Target, the bacterial protein Lmo2182: MEVRDVNFSYNGTDAILKNVSFTIQKNKINTIVGPNGSGKSTLLEILARLLSPNSGDVLLEGKSIFEWKAKEFAQNVAIVHQSNVLPNELMVKELLYFGRLPYKNWRMTRTKEDDLAVERALMQTELTEKAEKFVDSLSGGERQRVFIATALVQDTPILLLDEPTTFLDMYFQLEILELVKRLNQEENLTIVMILHDLNQALMYSDHLIVMKNGEVVAKGEPEELLTTDLIAETYGVVADVLNDANNGKYIVPQRRKEF

Starting binder, a nanobody, numbered sequentially: QVQLQESGGGLVQAGGSLRLSCTTSGRTDEIYILSWFRQAPGEEREFVGAIRWDDDNTYYADSVKGRFTISRDNAKNTFYLQMNSLKTEDTAVYYCAAGLNGGIALFSSNYAYWGQGTQVTVSS

Folding the sequences together gives this model.
């Protein structure tokens, strides 16, 4: 997936994305980082075909994602939003079957393939025992895993994750990131995710896209890219960038940068 | 861009019927799915039903299944929500929406474009 000179504004006057260009690395974990208001979620929504850019394009396999047939695009790209409105009195299992819609012909019968996809997604997200529970009876952490399971059932080569660890306890943040890592390694998924925690980005990312004020300010390998200077310039934070012999580079924020 | 405009809302007695229309315009070749959502006062938007662009397959929330029917008229660039056997709990603002990706039809966050809404009021 290639992003070429993408520009976007909701109102035509306040530029949200400004000449954004980069390449998503196939079969890798690609992570978008940057301060709030840098355009990360808007960019992800353009990759998901939820927004059309005002100018520029996004190419998948050399073809504009906006020229793909909608059903074919739906079989290639799935997104997990940061939050979703939950329907009342819908079981987890029934919600997951909606993720099979891109594979349905006009007959709309559940197939063995649909059953296997739902079962696998439940197992991967540790929701098998919750399959017949109503979604609105779940905790916040369980609901987050349900949203990820819906995207897994869609069975796409590209998975987009909008802040998948936000509002979770440390244990569940690691659970989600370990799942993402496993999906990349075992299923060869191309992952594009937004993370706020730079240490999580260092640990779980193969490629980093750094955004500020609607622009890509840096891109490359996380350990080479995340320097004291980049962190100060991008986030306005003075941080130590240290090395652990066993775990590699890590970041310790110290204080806000003086004006 | 895709533009959407609802019409046909109004006041109706319980047990009655009403048909909503949504006119689509702009770049409709990007559309994957068209949907109806509704929002009662003080509540979140909830899914009512959808029609898939390519083959006109329809999907409904359990609360309206058997009572509501979605159809499309490509010649008029319009899709419809036929609401029969209306109940007071069907009172809401009804929105049409267009989705451009294969996201879960139930999630309002998977829809790129929205109409302004039309009020439906069902009196007892």
């Amino acid at each position: 997936m290639e992003v070429r000179d993408v520009n976007f504004s909701y109102n035509g006057t306040d530029a949200i994305l400004k000449n954004v260009s980069f390449t998503i690395q196939k079969n890798k974990i690609n992570t978008i980082v940057g301060p709030n208001g840098s355009g990360k979620s808007t960019l992800l929504e353009i990759l998901a075909r939820l927004l059309s850019p005002n100018s520029g394009d996004v190419l998948l396999e050399g073809k504009s994602i906006f020229e793909w047939k909608a059903k074919e695009f739906a079989q290639n790209v799935a997104i997990v939003h940061q939050s979703n409105v939950l329907p009342n009195e819908l079981m987890v299992k029934e919600l997951l079957y909606f993720g099979r819609l891109p594979y349905k012909n006009w007959r709309m019968t559940r197939t063995k393939e649909d059953d296997l996809a739902v079962e696998r997604a439940l197992m991967q997200t540790e929701l098998t025992e919750k399959a017949e529970k109503f979604v609105d009876s779940l905790s916040g952490g369980e609901r987050q895993r349900v949203f990820i399971a819906t995207a897994l059932v869609q069975d796409t080569p590209i998975l987009l994750l909008d802040e998948p660890t936000t509002f979770l306890d440390m244990y569940f943040q690691l659970e989600i990131l370990e799942l993402v890592k496993r999906l990349n390694q075992e299923e060869n998924l191309t992952i594009v995710m937004i993370l706020h925690d730079l240490n999580q980005a260092l640990m779980y990312s193969d490629h980093l896209i750094v955004m500020k004020n609607g622009e890509v300010v840096a891109k490359g390998e996380p350990e080479e890219l995340l320097t004291t200077d980049l962190i100060a310039e991008t986030y306005g934070v003075v941080a130590d960038v240290l090395n652990d012999a066993n775990n590699g580079k890590y970041i310790v924020p110290q204080r806000r940068k003086e004006f | 861009q895709v533009q959407l405009q609802e019409s046909g809302g109004g006041l109706v007695q319980a047990g009655g019927s009403l048909r909503l229309s949504c006119t689509t315009s702009g770049r409709t070749d990007e559309i994957y799915i068209l949907s109806w959502f509704r929002q009662a006062p003080g509540e979140e938007r909830e899914f009512v039903g959808a029609i898939r662009w390519d083959d006109d397959n329809t999907y409904y929330a359990d609360s309206v299944k058997g009572r509501f029917t979605i159809s499309r008229d490509n010649a008029k660039n319009t899709f419809y929500l036929q609401m029969n056997s209306l109940k007071t709990e069907d009172t809401a603002v009804y929105y049409c929406a267009a989705g451009l990706n294969g996201g879960i039809a139930l999630f309002s966050s998977n829809y790129a474009y929205w109409g302004q809404g039309t009020q439906v009021t069902v009196s007892s």

The site on the target has a hydrophobic patch (Pro87, Leu95, Phe98, Leu101, Phe147), a loop bearing Trp106, and more polar stretches around Arg49 and His81. All structures and effects on binding here are computed, not measured.

Tighter or looser binding with isoleucine in place of Tyr32 in the binder's CDR1 and asparagine in place of Asp55 in CDR2?

Prediction: Much looser. Tyr32 rests against target Ala70 and Lys71, while Asp55 only grazes the target's Trp106 loop. Losing the ring may matter, but the mutant cannot be placed reliably, so its contacts offer no explanation.

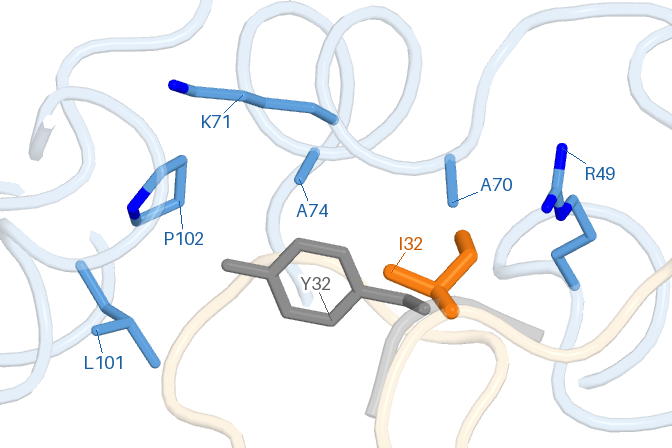
Isoleucine (orange) in place of Tyr32 (gray), overlaid on the parent pose, with target residues including Ala70 and Lys71 in blue. In every panel, a dashed line is a polar contact in that particular model; the text counts only contacts that most of the models share.

Would tyrosine in place of Asn101 and glutamine in place of Tyr113, both in CDR3, tighten or loosen the grip?

Prediction: Loosen it. Asn101 hydrogen-bonds to the backbone of target Ala48. Tyrosine gives this up, bonding instead to target Val77, Ile79 and Gln154, and Gln113 adds a bond to target Leu50. These fuller contacts do not explain the decline.

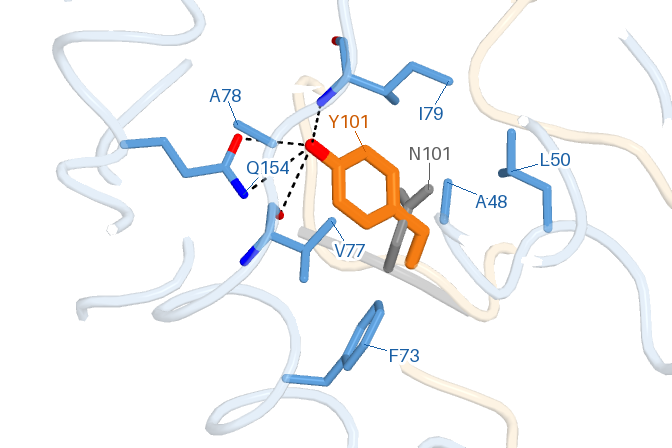
Tyrosine in place of Asn101, with target Ala48, Phe73, Val77 and Ile79.

Is it true that histidine in place of Glu30 (CDR1) and glutamine in place of Gly102 (CDR3) would leave binding unaffected?

Prediction: No, binding would drop. Position 30 loses its negative charge and trades a backbone hydrogen bond to target Arg49 for contact with target Phe66. Gln102 finds no lasting partner and may restrict a loop that glycine leaves flexible.

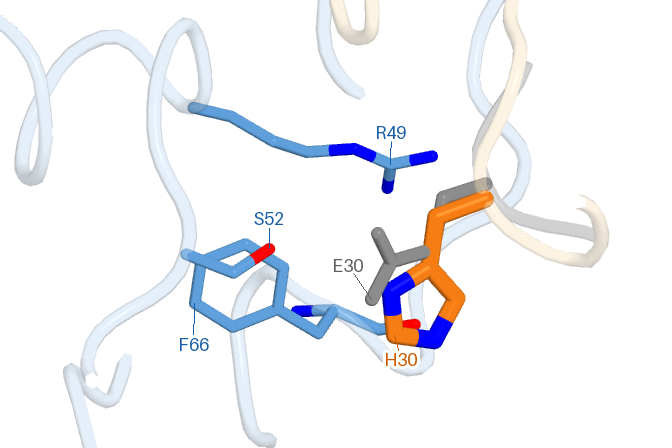
Histidine in place of Glu30, with target Arg49, Ser52 and Phe66.

Do arginine in place of Asp55 and isoleucine in place of Leu106 (CDR3) disrupt association with the target?

Prediction: Yes, association is disrupted. Arg55 settles against target Trp106, and Ile106 keeps leucine's contact with target Phe98 while adding Pro87 and Leu95. The contacts reveal no clear cause.

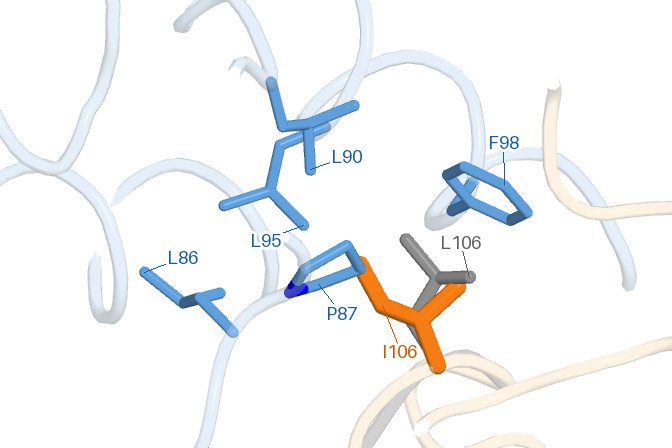
Isoleucine in place of Leu106, with target Pro87, Leu95 and Phe98.

Tighter or looser binding with serine in place of Asn57 (CDR2) and glutamate in place of Ser109 (CDR3)?

Prediction: Tighter. The hydrogen bond from position 57 moves along the target backbone from Asn105 to Trp106, where binder Asp55 now bonds too. Glu109 keeps the hold on target His81 and, being longer, bonds to the backbone of target Val85 instead of to Asn84. Either substitution could be responsible, and this mutant becomes the parent sequence.

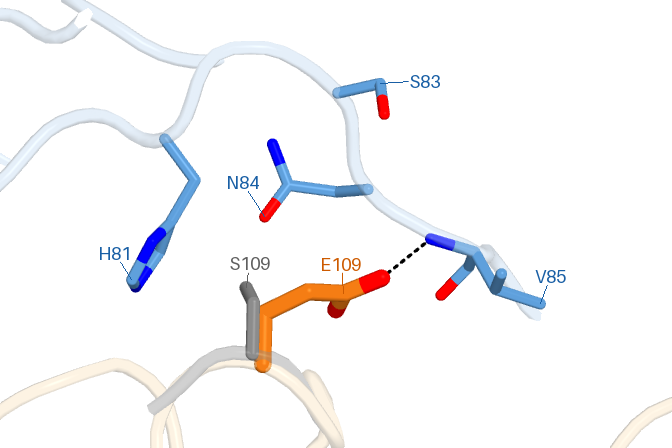
Glutamate in place of Ser109, with target His81, Asn84 and Val85.

Would tryptophan in place of both Asp55 and Phe107 (CDR3) tighten or loosen the grip?

Prediction: Loosen it greatly. Trp55 leans on target Lys71, abandoning aspartate's bond to target Trp106. Trp107 retains target Leu86 and Phe147 but loses Asn84 and Leu95, suggesting that the larger ring fits less well.

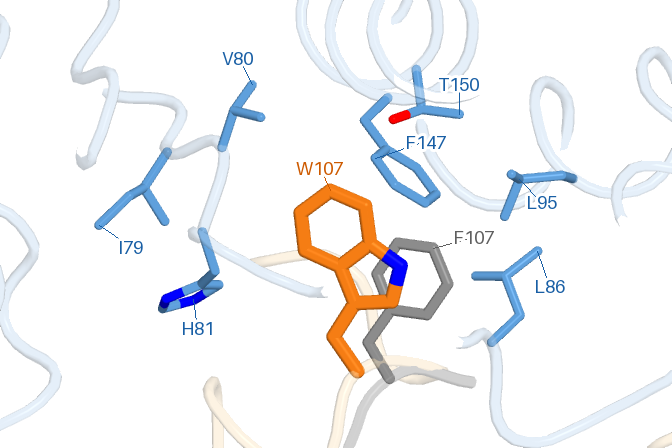
Tryptophan in place of Phe107, with target Leu86, Leu95 and Phe147.

Is it true that proline in place of Ala105 and glycine in place of Ala112, both in CDR3, would leave binding unaffected?

Prediction: No, binding would rise. Ala105 hardly reaches target Leu101, whereas proline lies against both it and target Phe98, and may also stiffen the loop. Gly112 largely lets go of target Leu50. Both substitutions join the parent sequence.

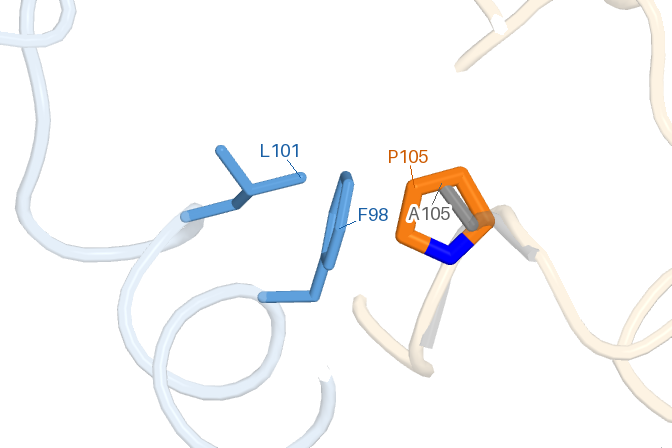
Proline in place of Ala105, with target Phe98 and Leu101.

Does tryptophan in place of both Glu30 and Gly102 disrupt association?

Prediction: Yes, severely. Trp30 touches target Ser52 but lacks glutamate's hydrogen bonds to that residue and target Arg49. Trp102 presses on target Leu101 and Pro102, while binder Arg52 loses its bond to that leucine's backbone. Bulk at the former glycine may crowd its neighbours.

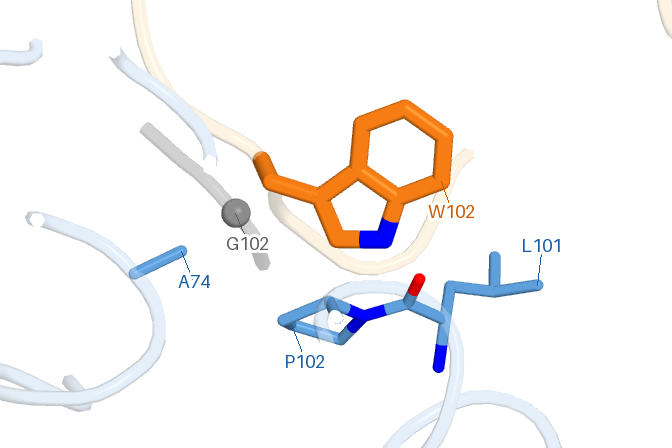
Tryptophan in place of Gly102, with target Ala74, Leu101 and Pro102.

Tighter or looser binding with threonine in place of Ser57 and isoleucine in place of Glu109?

Prediction: Looser. Thr57 bonds to target Trp106, which serine only brushes in this parent. Ile109, however, loses the hydrogen bonds to target His81 and Val85, so a branched, nonpolar side chain may suit that stretch poorly.

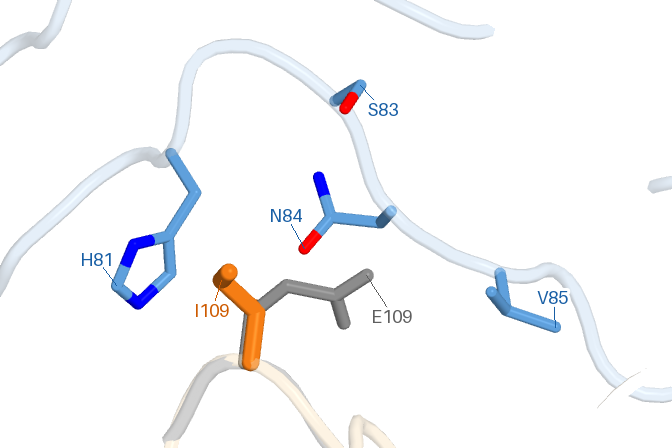
Isoleucine in place of Glu109, with target His81, Asn84 and Val85.

Would valine in place of Ile104 and glycine in place of Asn110, both in CDR3, tighten or loosen the grip?

Prediction: Loosen it. Ile104 sits among target Leu95, Phe98, Gly99 and Thr150, of which the shorter valine reaches only Phe98. Gly110 forfeits asparagine's hydrogen bond to target His81. Either loss could matter.

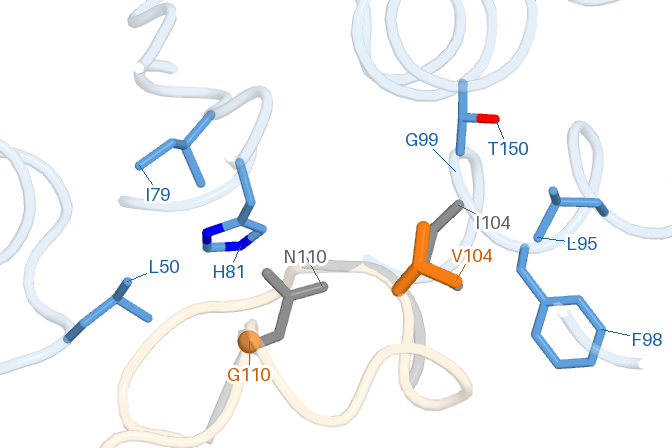
Valine in place of Ile104 and glycine in place of Asn110, with target His81, Phe98 and Thr150.

Is it true that leucine in place of Tyr59 (CDR2) and phenylalanine in place of Leu106 would leave binding unaffected?

Prediction: No, binding would rise. Position 59 switches from target Leu101 and Met108 to Phe98 and Trp106, and that tryptophan also meets binder Ile33, Ala50 and Arg52. Phe106 keeps target Pro87 and Phe98 and adds Leu90 and Leu95. Better burial of hydrophobic surface plausibly outweighs losses elsewhere, including Glu30's bond to target Arg49. The parent sequence takes on both substitutions.

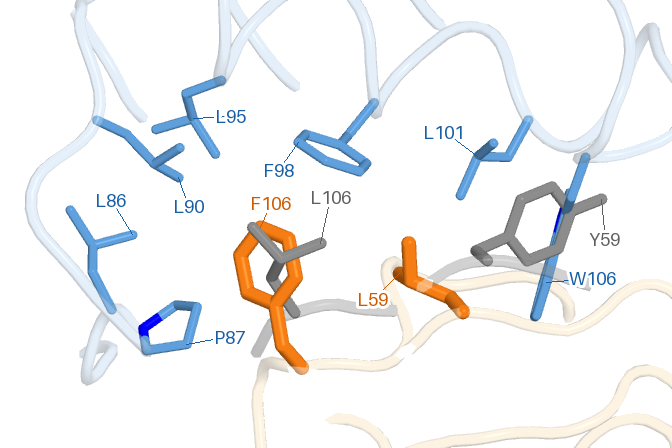
Phenylalanine in place of Leu106 and leucine in place of Tyr59, with target Leu90, Leu95, Phe98 and Trp106.

Do leucine in place of Tyr32 and glycine in place of Ser57 disrupt association?

Prediction: Yes, association is weakened. Leu32 stays on target Ala70 but exchanges target Lys71 for Arg49. Ser57 hydrogen-bonds to target Asn105 and Trp106 in this parent, and glycine keeps neither bond, perhaps leaving that loop less secure.

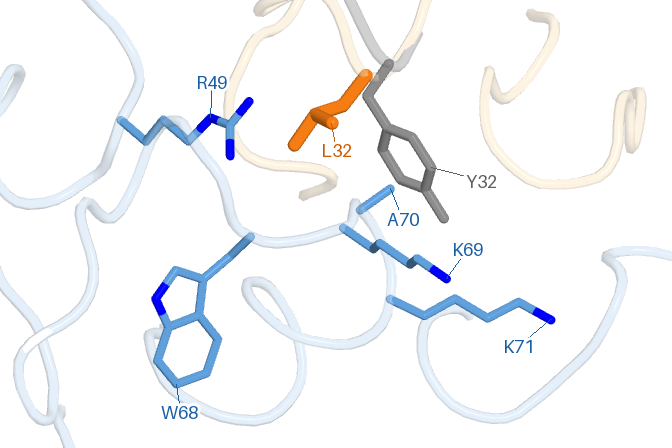
Leucine in place of Tyr32, with target Arg49, Ala70 and Lys71.

Tighter or looser binding with leucine in place of both Ile51 (CDR2) and Ile104?

Prediction: Looser. Position 51 scarcely meets the target either way, and Leu104 keeps target Phe98 while adding Thr150. The contacts leave this unexplained, though isoleucine's branching may help shape the loops.

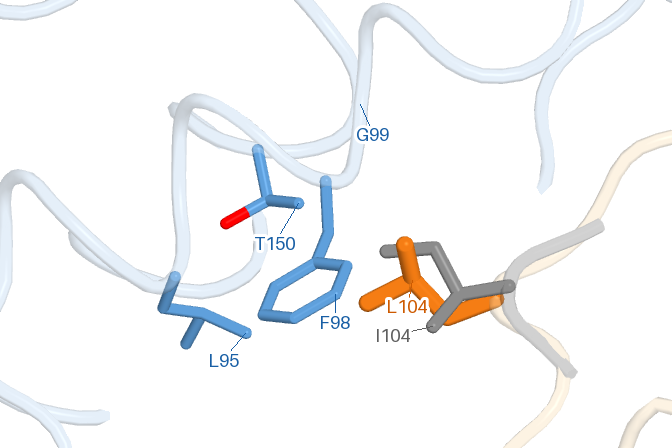
Leucine in place of Ile104, with target Phe98 and Thr150.

Would tyrosine in place of both Ala50 (CDR2) and Asn101 tighten or loosen the grip?

Prediction: Loosen it sharply. Tyr50 loses alanine's contact with target Trp106, and Tyr101 leaves target Ala48, Arg49 and Phe73 for Ala70. The whole binder shifts, suggesting too little room for one or both rings.

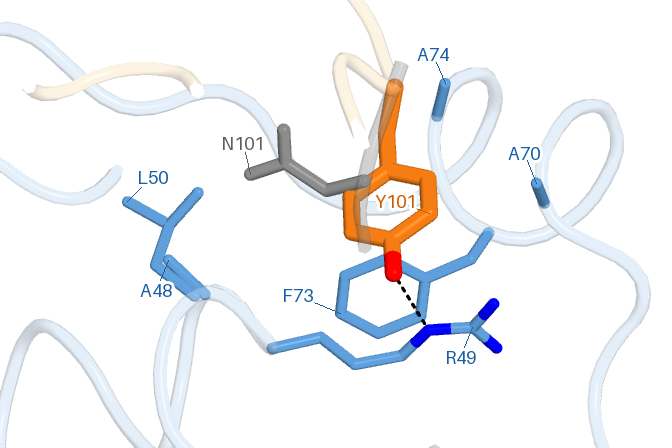
Tyrosine in place of Asn101, with target Ala48, Ala70 and Phe73.

Is it true that serine in place of Leu59 and aspartate in place of Asn101 would leave binding unaffected?

Prediction: No, binding would drop. Ser59 no longer reaches target Phe98, and nearby CDR2 hydrogen bonds disappear. Asp101 still touches target Phe73 but loses the bond to target Ala48, probably because it lacks asparagine's amide donor.

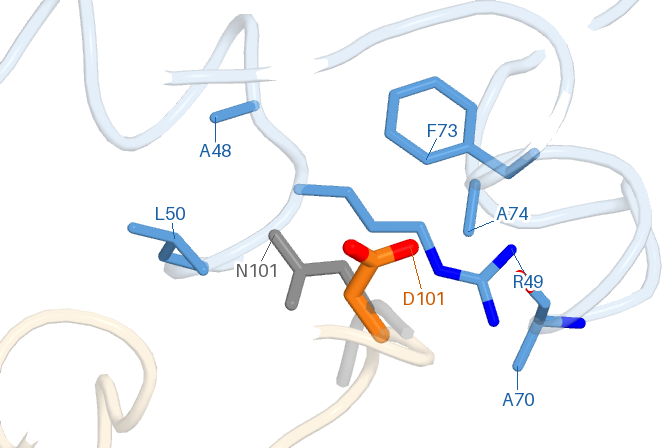
Aspartate in place of Asn101, with target Ala48, Arg49 and Phe73.

The best design carries Ser57, Leu59, Pro105, Phe106, Glu109 and Gly112. It is predicted to bind far better than the start, through a confidently modelled interface.

Its sequence: QVQLQESGGGLVQAGGSLRLSCTTSGRTDEIYILSWFRQAPGEEREFVGAIRWDDDSTLYADSVKGRFTISRDNAKNTFYLQMNSLKTEDTAVYYCAAGLNGGIPFFSENYGYWGQGTQVTVSS

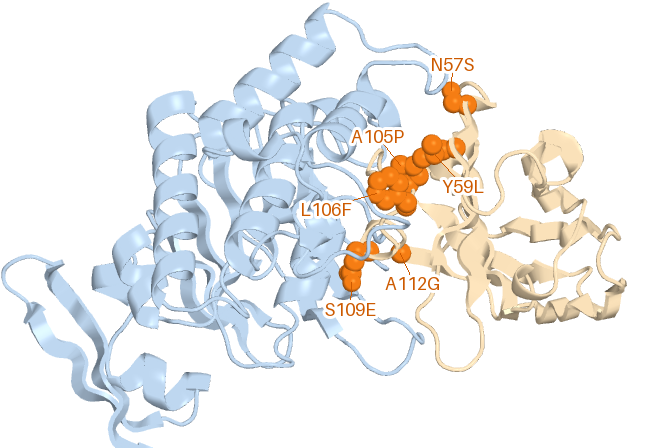
The final complex, with the target pale blue, the binder pale orange and the substituted side chains as orange spheres.

The predictions favor a binder whose CDR3 covers the target's Phe98 patch with closely fitting hydrophobic side chains: Ile104, Pro105, Phe106 and Phe107. Around target Trp106, they favor a small Ala50, a nonpolar Leu59, and hydrogen bonds to the loop from Arg52, Asp55 and Ser57. Elsewhere they favor the Asn101 amide for the target Ala48 backbone, polar Glu109 and Asn110 beside target His81, and keeping Glu30 and Tyr32 in CDR1.

They disfavor added bulk at binder positions 50, 55, 101, 102 and 107, trimming 57 or 110 to glycine, and even conservative replacements for Ile104. Because the substitutions come in pairs, each single-position preference is an inference, and extra contacts alone do not ensure better predicted binding.